# A nanobody against a Streptomyces transcriptional activator domain

The starting design is a nanobody (VHH) that sits on a largely helical surface of a bacterial transcriptional activator domain-containing protein from Streptomyces. Every structure and effect described here comes from a computer's prediction of the interface, and none has been measured.

Target sequence: MPYLYYAVHKYPLRERFVWLLMLALYRSDRGNEALTVYADHRSRVVRELGAEPGQALRALQGRLLLQDPQLMVLSTLRQDSGAAGGPPTPFPESPLARQSPLR

Starting nanobody: QVQLQESGGGLVQAGGSLRLSCAASAAITSDISAGWYRQAPGKERAAAAAAYSDGGTSAADSVKGRFTISRDNAKNTVYLQMNSLKPEDTAVYYCAAVDTRGGGRLYWGQGTQVTVSS

Residues are numbered sequentially along each chain, without an antibody numbering scheme.

The nanobody's framework residue Y37 lies against the target's L66 and hydrogen-bonds to its backbone. In CDR1, D31 forms a salt bridge with target R58. In CDR2, Y52 rests on target R63, L66 and D68, D54 pairs with target R63, and S58 meets target P69 and Q70. In CDR3, V98 covers target G62, L65 and L66, T100 leans on target R58, and the G103 backbone hydrogen-bonds to target Q61.

Each variant changes one nanobody residue and is compared with the working design, the best one up to that point.

## CDR2 and CDR1 beside the target's L66

What does Y52F do in CDR2? It is predicted to be deleterious. Phenylalanine keeps the ring against target R63, L66 and D68, but lacks the hydroxyl that hydrogen-bonds to D68. The pose shifts and the nanobody's S58 bonds to D68 instead, apparently without making up the loss.

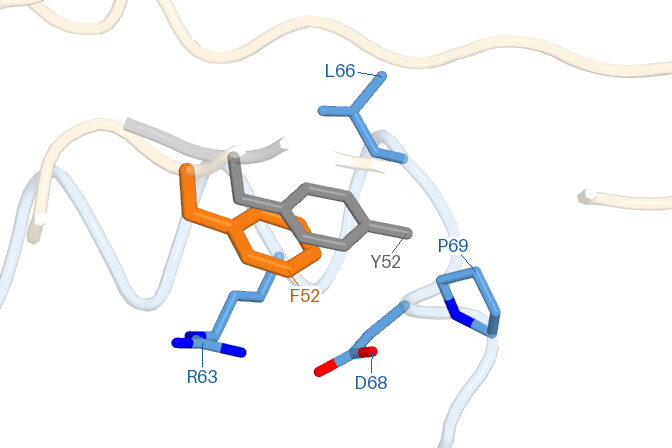
Y52F beside target R63, L66, D68 and P69, with the old side chain in gray, the new one in orange and target residues in blue. Dashes in these pictures mark polar contacts in a single prediction; the text goes by what most predictions agree on, which may be fewer bonds.

How does S33W fare in CDR1? This change is predicted to be strongly deleterious. Serine only grazes target L66, and with tryptophan the nanobody has no reliable placement. The large ring probably needs more room than this spot offers.

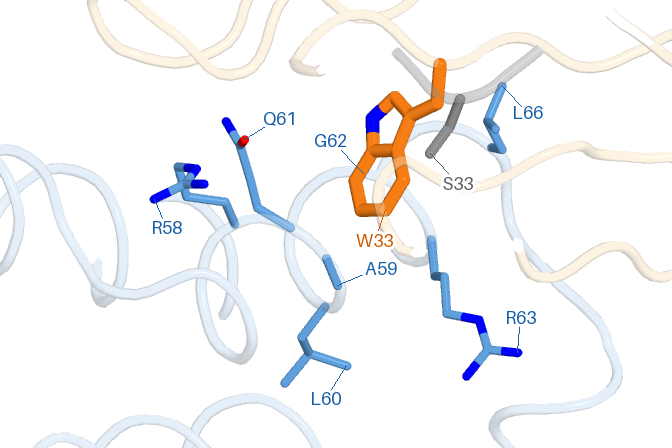
S33W with the target stretch from R58 to R63, plus L66.

## CDR3 along the target's R58 and Q61

What comes of R101L? The change is predicted to be beneficial. Arginine makes no lasting contact, whereas leucine settles against target E52 and R58. Charged residues have greasy stems that a leucine can cover, and removing a positive charge near R58 may also help. L101 joins the working design.

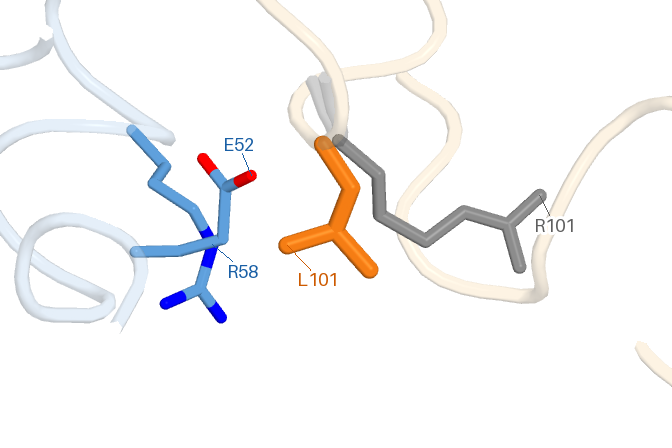
R101L with target E52 and R58.

What is the effect of G104A? It is predicted to be deleterious. Glycine brushes target Q61 and L65. Alanine sits more firmly against Q61, but the neighbouring G103 loses its backbone hydrogen bond to that residue. The added methyl may disturb the loop shape that the bond needs, and G104 stays.

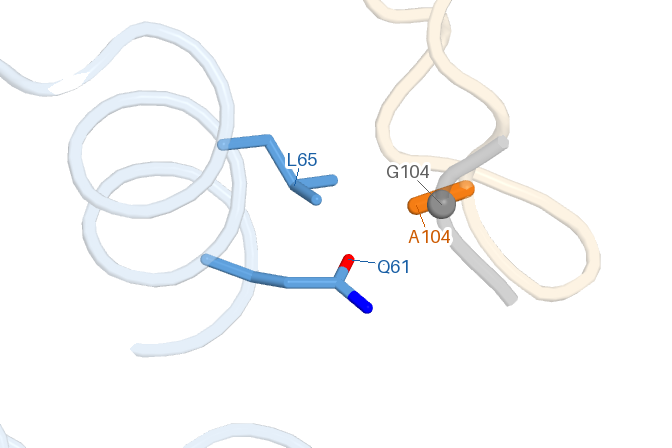
G104A with target Q61 and L65.

## CDR2 near the target's D68, P69 and Q70

What happens with Y52G? The variant is predicted to be strongly deleterious. Glycine removes both the ring that spans target R63, L66 and D68 and the hydroxyl that bonds to D68, and no dependable pose emerges. The ring appears to matter more than the hydroxyl alone.

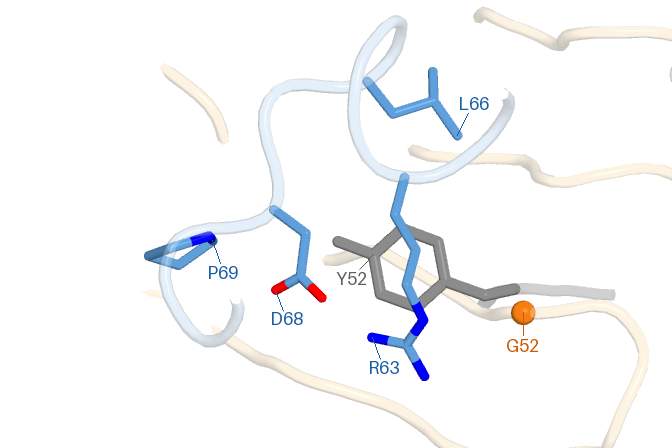
Y52G laid onto the earlier design's pose, with target R63, L66, D68 and P69.

How does S58Y compare? Tyrosine here is predicted to be beneficial. In the working design the serine touches only target P69, while the tyrosine lies against both P69 and Q70. The pose adjusts, and the nanobody's T57 gains a backbone hydrogen bond to Q70. Aromatic rings often stack well on proline, which may contribute. Y58 is carried forward alongside L101.

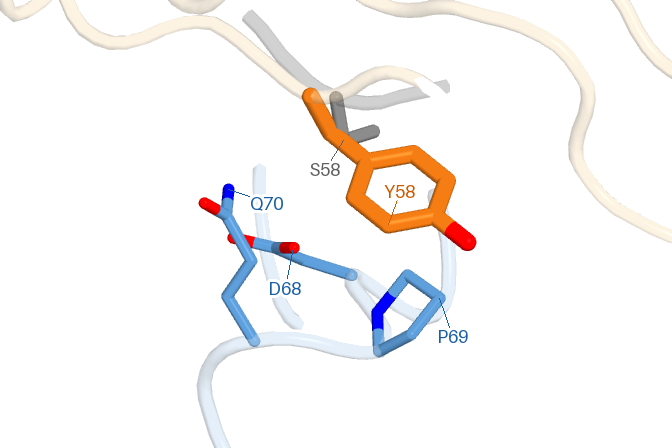
S58Y with target D68, P69 and Q70.

## The CDR3 glycines and the surface around the target's L66

Does G102S make a difference? It is predicted to be neutral. Glycine has only a glancing contact with target R42, and serine holds no consistent contact, although the pose moves. This part of CDR3 seems to contribute little directly, and the working design keeps G102.

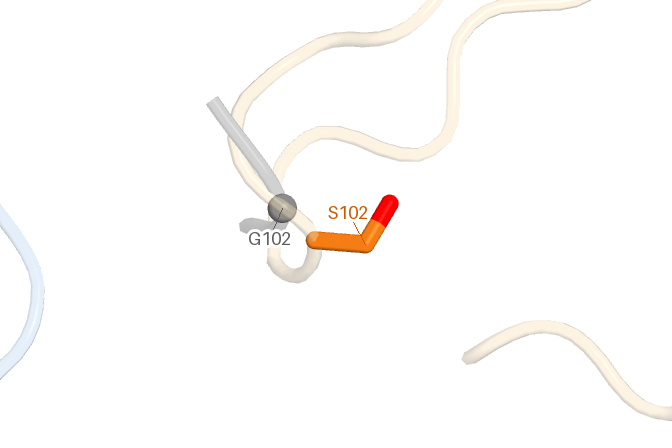
G102S, with the old binder laid onto the new pose and no target residue close enough to draw.

What does S33M do in CDR1? Methionine is predicted to be strongly deleterious. It reaches target A59, G62, R63 and L66, where serine hardly meets L66, and the pose shifts. The added contacts do not explain the result. As with tryptophan, a bulky side chain may force the nanobody out of a better fit.

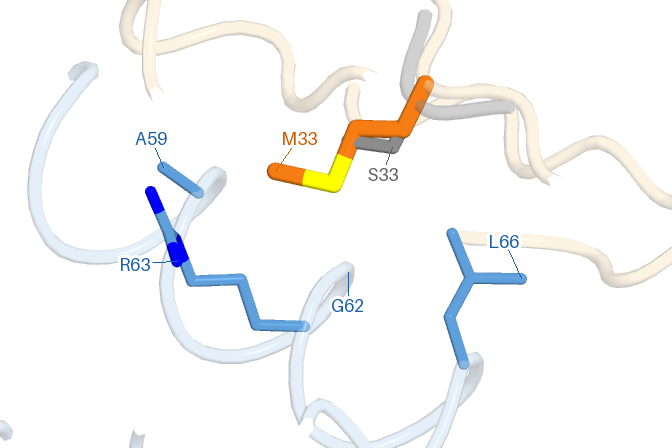
S33M, with the old binder laid onto the new pose, beside target A59, G62, R63 and L66.

What does Y52F do with L101 and Y58 in place? In this setting it is predicted to be neutral. The ring again keeps its contacts with target R63, L66 and D68, the hydrogen bond to D68 goes, and the pose shifts. The hydroxyl's value thus seems to depend on the rest of the interface. With nothing gained, Y52 remains.

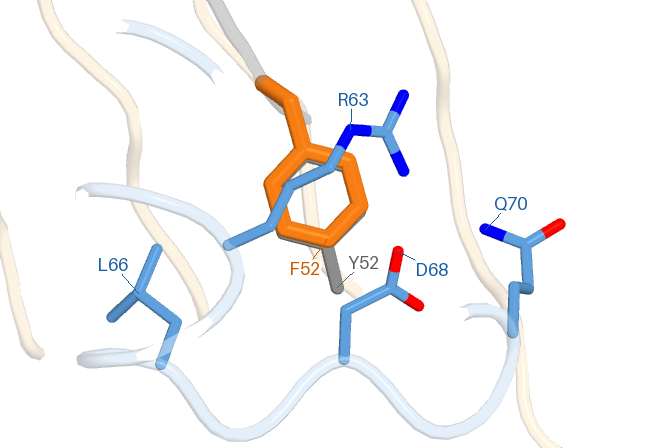
Y52F, with the old binder laid onto the new pose, beside target R63, L66, D68 and Q70.

How does G103D turn out? It is predicted to be beneficial, although the aspartate makes no stable contact with the target. As the pose shifts, the backbone hydrogen bond to target Q61 passes from position 103 to the nanobody's G104, and its L106 comes to rest on target L65 and L66. The gain is probably indirect, through a CDR3 arrangement that covers the two leucines better. D103 enters the working design.

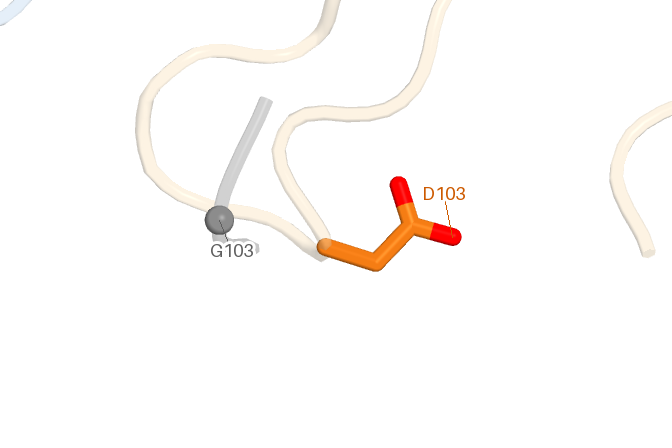
G103D, with the old binder laid onto the new pose and no target residue near enough to show.

## CDR2 from the target's Q70 to R63

What follows from Y58P? The change is predicted to be strongly deleterious. Proline still touches target Q70 but gives up the tyrosine's contact with P69, and the T57 backbone bond to Q70 disappears. Proline is short and restricts the backbone, so it may cost both reach and local shape.

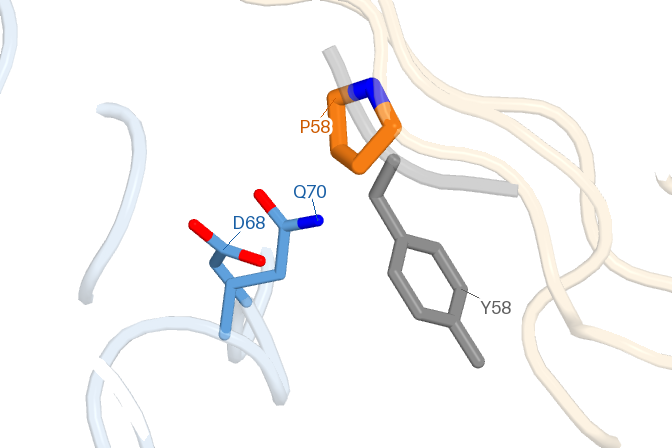
Y58P, with the old binder laid onto the new pose, beside target D68 and Q70.

What about D54L? It is predicted to be strongly deleterious. Aspartate lies against target A59 and forms a salt bridge with R63. Leucine is similar in shape but uncharged, and the predicted pose becomes uncertain, which suggests that the charge pairing matters.

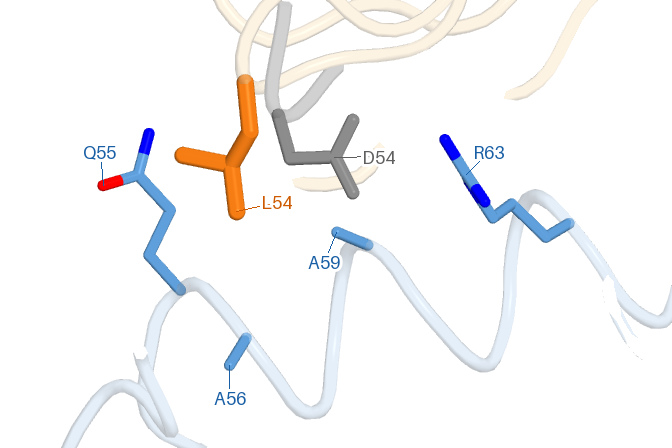
D54L with target Q55, A56, A59 and R63.

## The target's leucine pair and flanking arginines

How does L106M fare in CDR3? Methionine is predicted to be deleterious. It meets target L65 and L66 just as leucine does, so the contacts leave the difference unexplained. The branched, less flexible leucine may simply fit better.

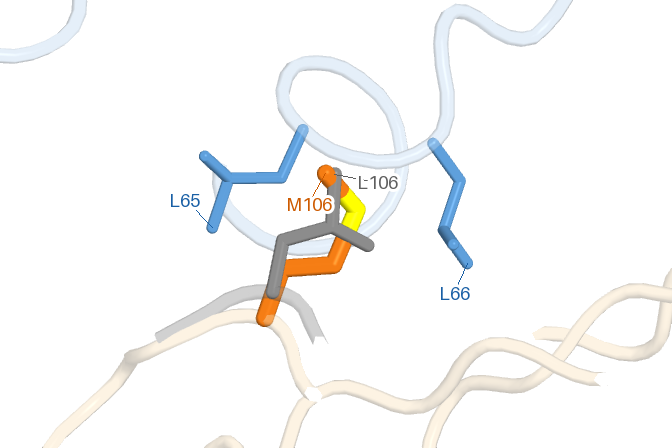
L106M with target L65 and L66.

What is the result of D54W in CDR2? This variant is predicted to be strongly deleterious. The aspartate's salt bridge to target R63 is no longer possible, and no trustworthy pose is found. Tryptophan can stack on arginine, but that does not appear to replace the negative charge here.

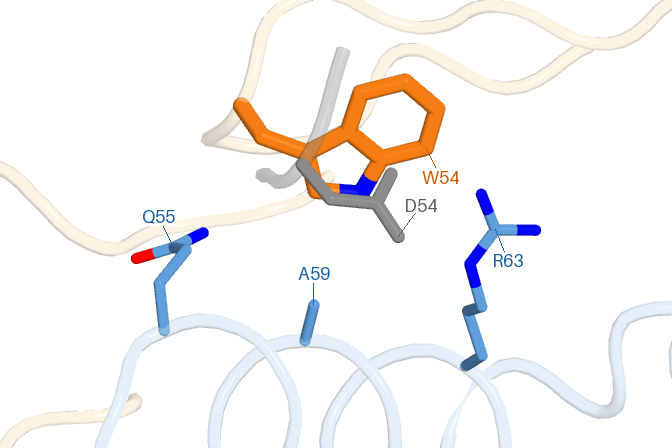
D54W laid onto the earlier design's pose, with target Q55, A59 and R63.

What does D31F do in CDR1? It is predicted to be strongly deleterious. Phenylalanine cannot make the aspartate's salt bridge with target R58, and the nanobody's position is left unresolved. Losing the charge is a likely cause, though this one variant cannot separate that from the added bulk.

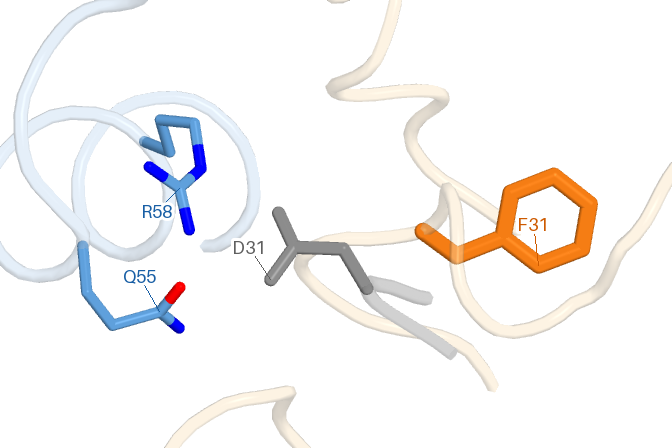
D31F laid onto the earlier design's pose, with target Q55 and R58.

Where does L106G leave the design? The change is predicted to be deleterious. Leucine covers target L65 and L66, whereas glycine, in a shifted pose, only skims L65 and P95. Leaving this hydrophobic patch less covered is the probable cost, so L106 is retained.

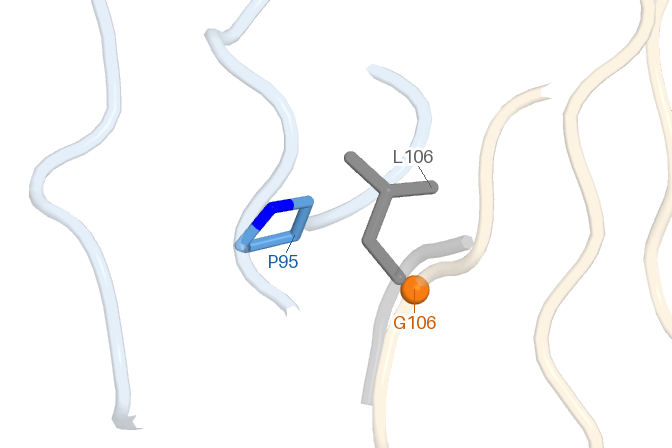
L106G, with the old binder laid onto the new pose, near target P95.

## CDR3 and CDR2 at the target's R58 and R63

What happens with L101A? Alanine is predicted to be deleterious. It loses leucine's contact with target E52 and scarcely reaches R58, and the nanobody's L106 also slips off target L66. Since alanine is uncharged too, leucine's earlier advantage over arginine probably involves its packing as well as any effect of charge.

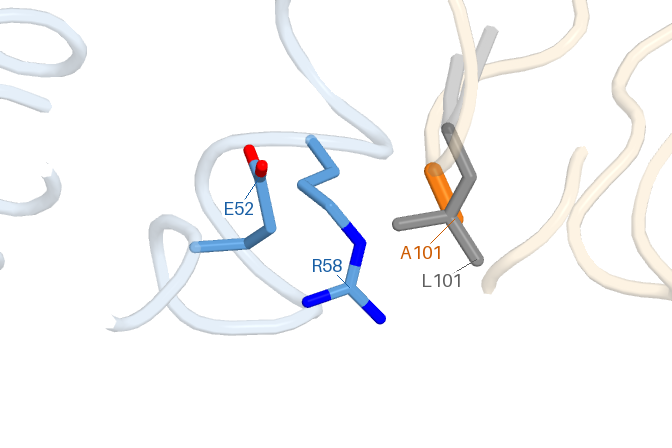
L101A with target E52 and R58.

How does D54S compare? It is predicted to be strongly deleterious. Serine is small and polar but cannot form the aspartate's salt bridge with target R63, and the pose is again unreliable. Leucine, tryptophan and serine differ widely in size and polarity, so the missing negative charge is their likeliest shared problem.

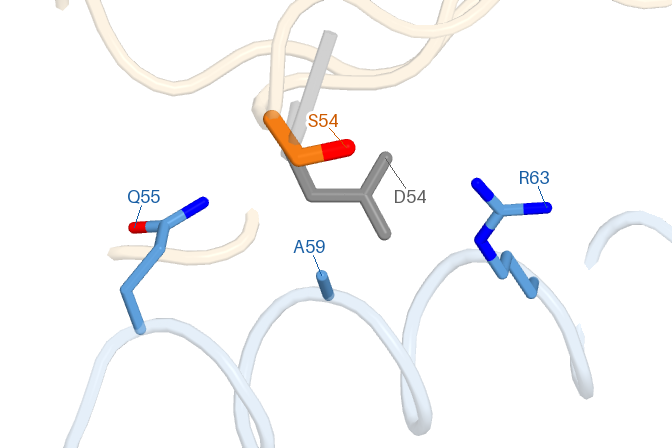
D54S laid onto the earlier design's pose, with target Q55, A59 and R63.

What comes of Y52N? The variant is predicted to be strongly deleterious. Asparagine can make hydrogen bonds, but it has no ring to lay across target R63, L66 and D68, and no convincing pose results. Together with glycine and phenylalanine, it points to the aromatic ring as the main requirement.

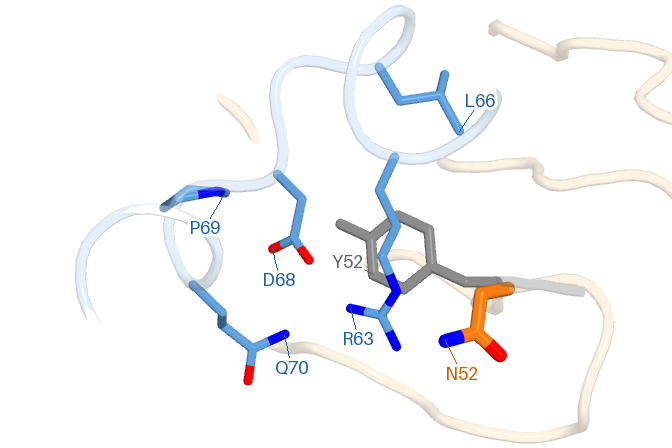
Y52N laid onto the earlier design's pose, with target R63, L66, D68, P69 and Q70.

## What this target wants from a binder

The best design combines R101L, S58Y and G103D. It is predicted to be far better than the start, and its interface is modelled with confidence.

Final nanobody: QVQLQESGGGLVQAGGSLRLSCAASAAITSDISAGWYRQAPGKERAAAAAAYSDGGTYAADSVKGRFTISRDNAKNTVYLQMNSLKPEDTAVYYCAAVDTLGDGRLYWGQGTQVTVSS

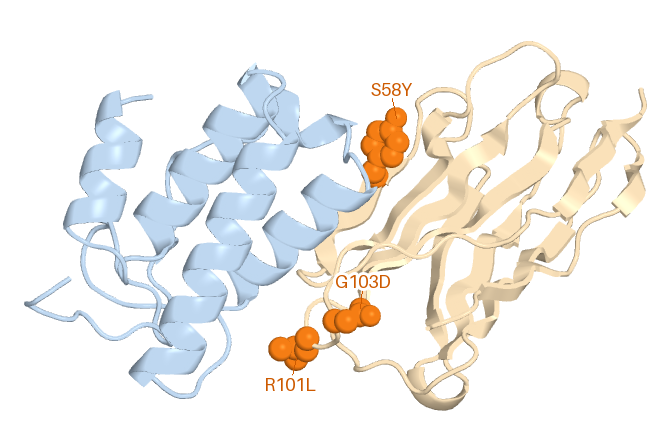
The whole final complex, with the target in pale blue, the nanobody in pale orange and the side chains that differ from the start as orange spheres.

The predictions favor a hydrophobic centre flanked by charge pairs. The nanobody's Y37, V98 and L106 cover the target's L65 and L66 patch, with leucine preferred at 106. Its D31 and D54 supply negative charges for target R58 and R63. Position 52 needs an aromatic ring, with tyrosine the safer choice. Tyrosine at 58 suits target P69 and Q70, and leucine at 101 suits target E52 and R58. In CDR3, aspartate at 103 seems to help indirectly, and G104 provides the backbone bond to target Q61.

The predictions argue against bulk at nanobody position 33, uncharged replacements for D31 or D54, losing the ring at 52, proline at 58, and trimming either leucine at 101 or 106. Alanine at 104, tried before D103 was present, is also disfavored. Added contacts appear to help only when the surrounding fit and backbone bonds hold up.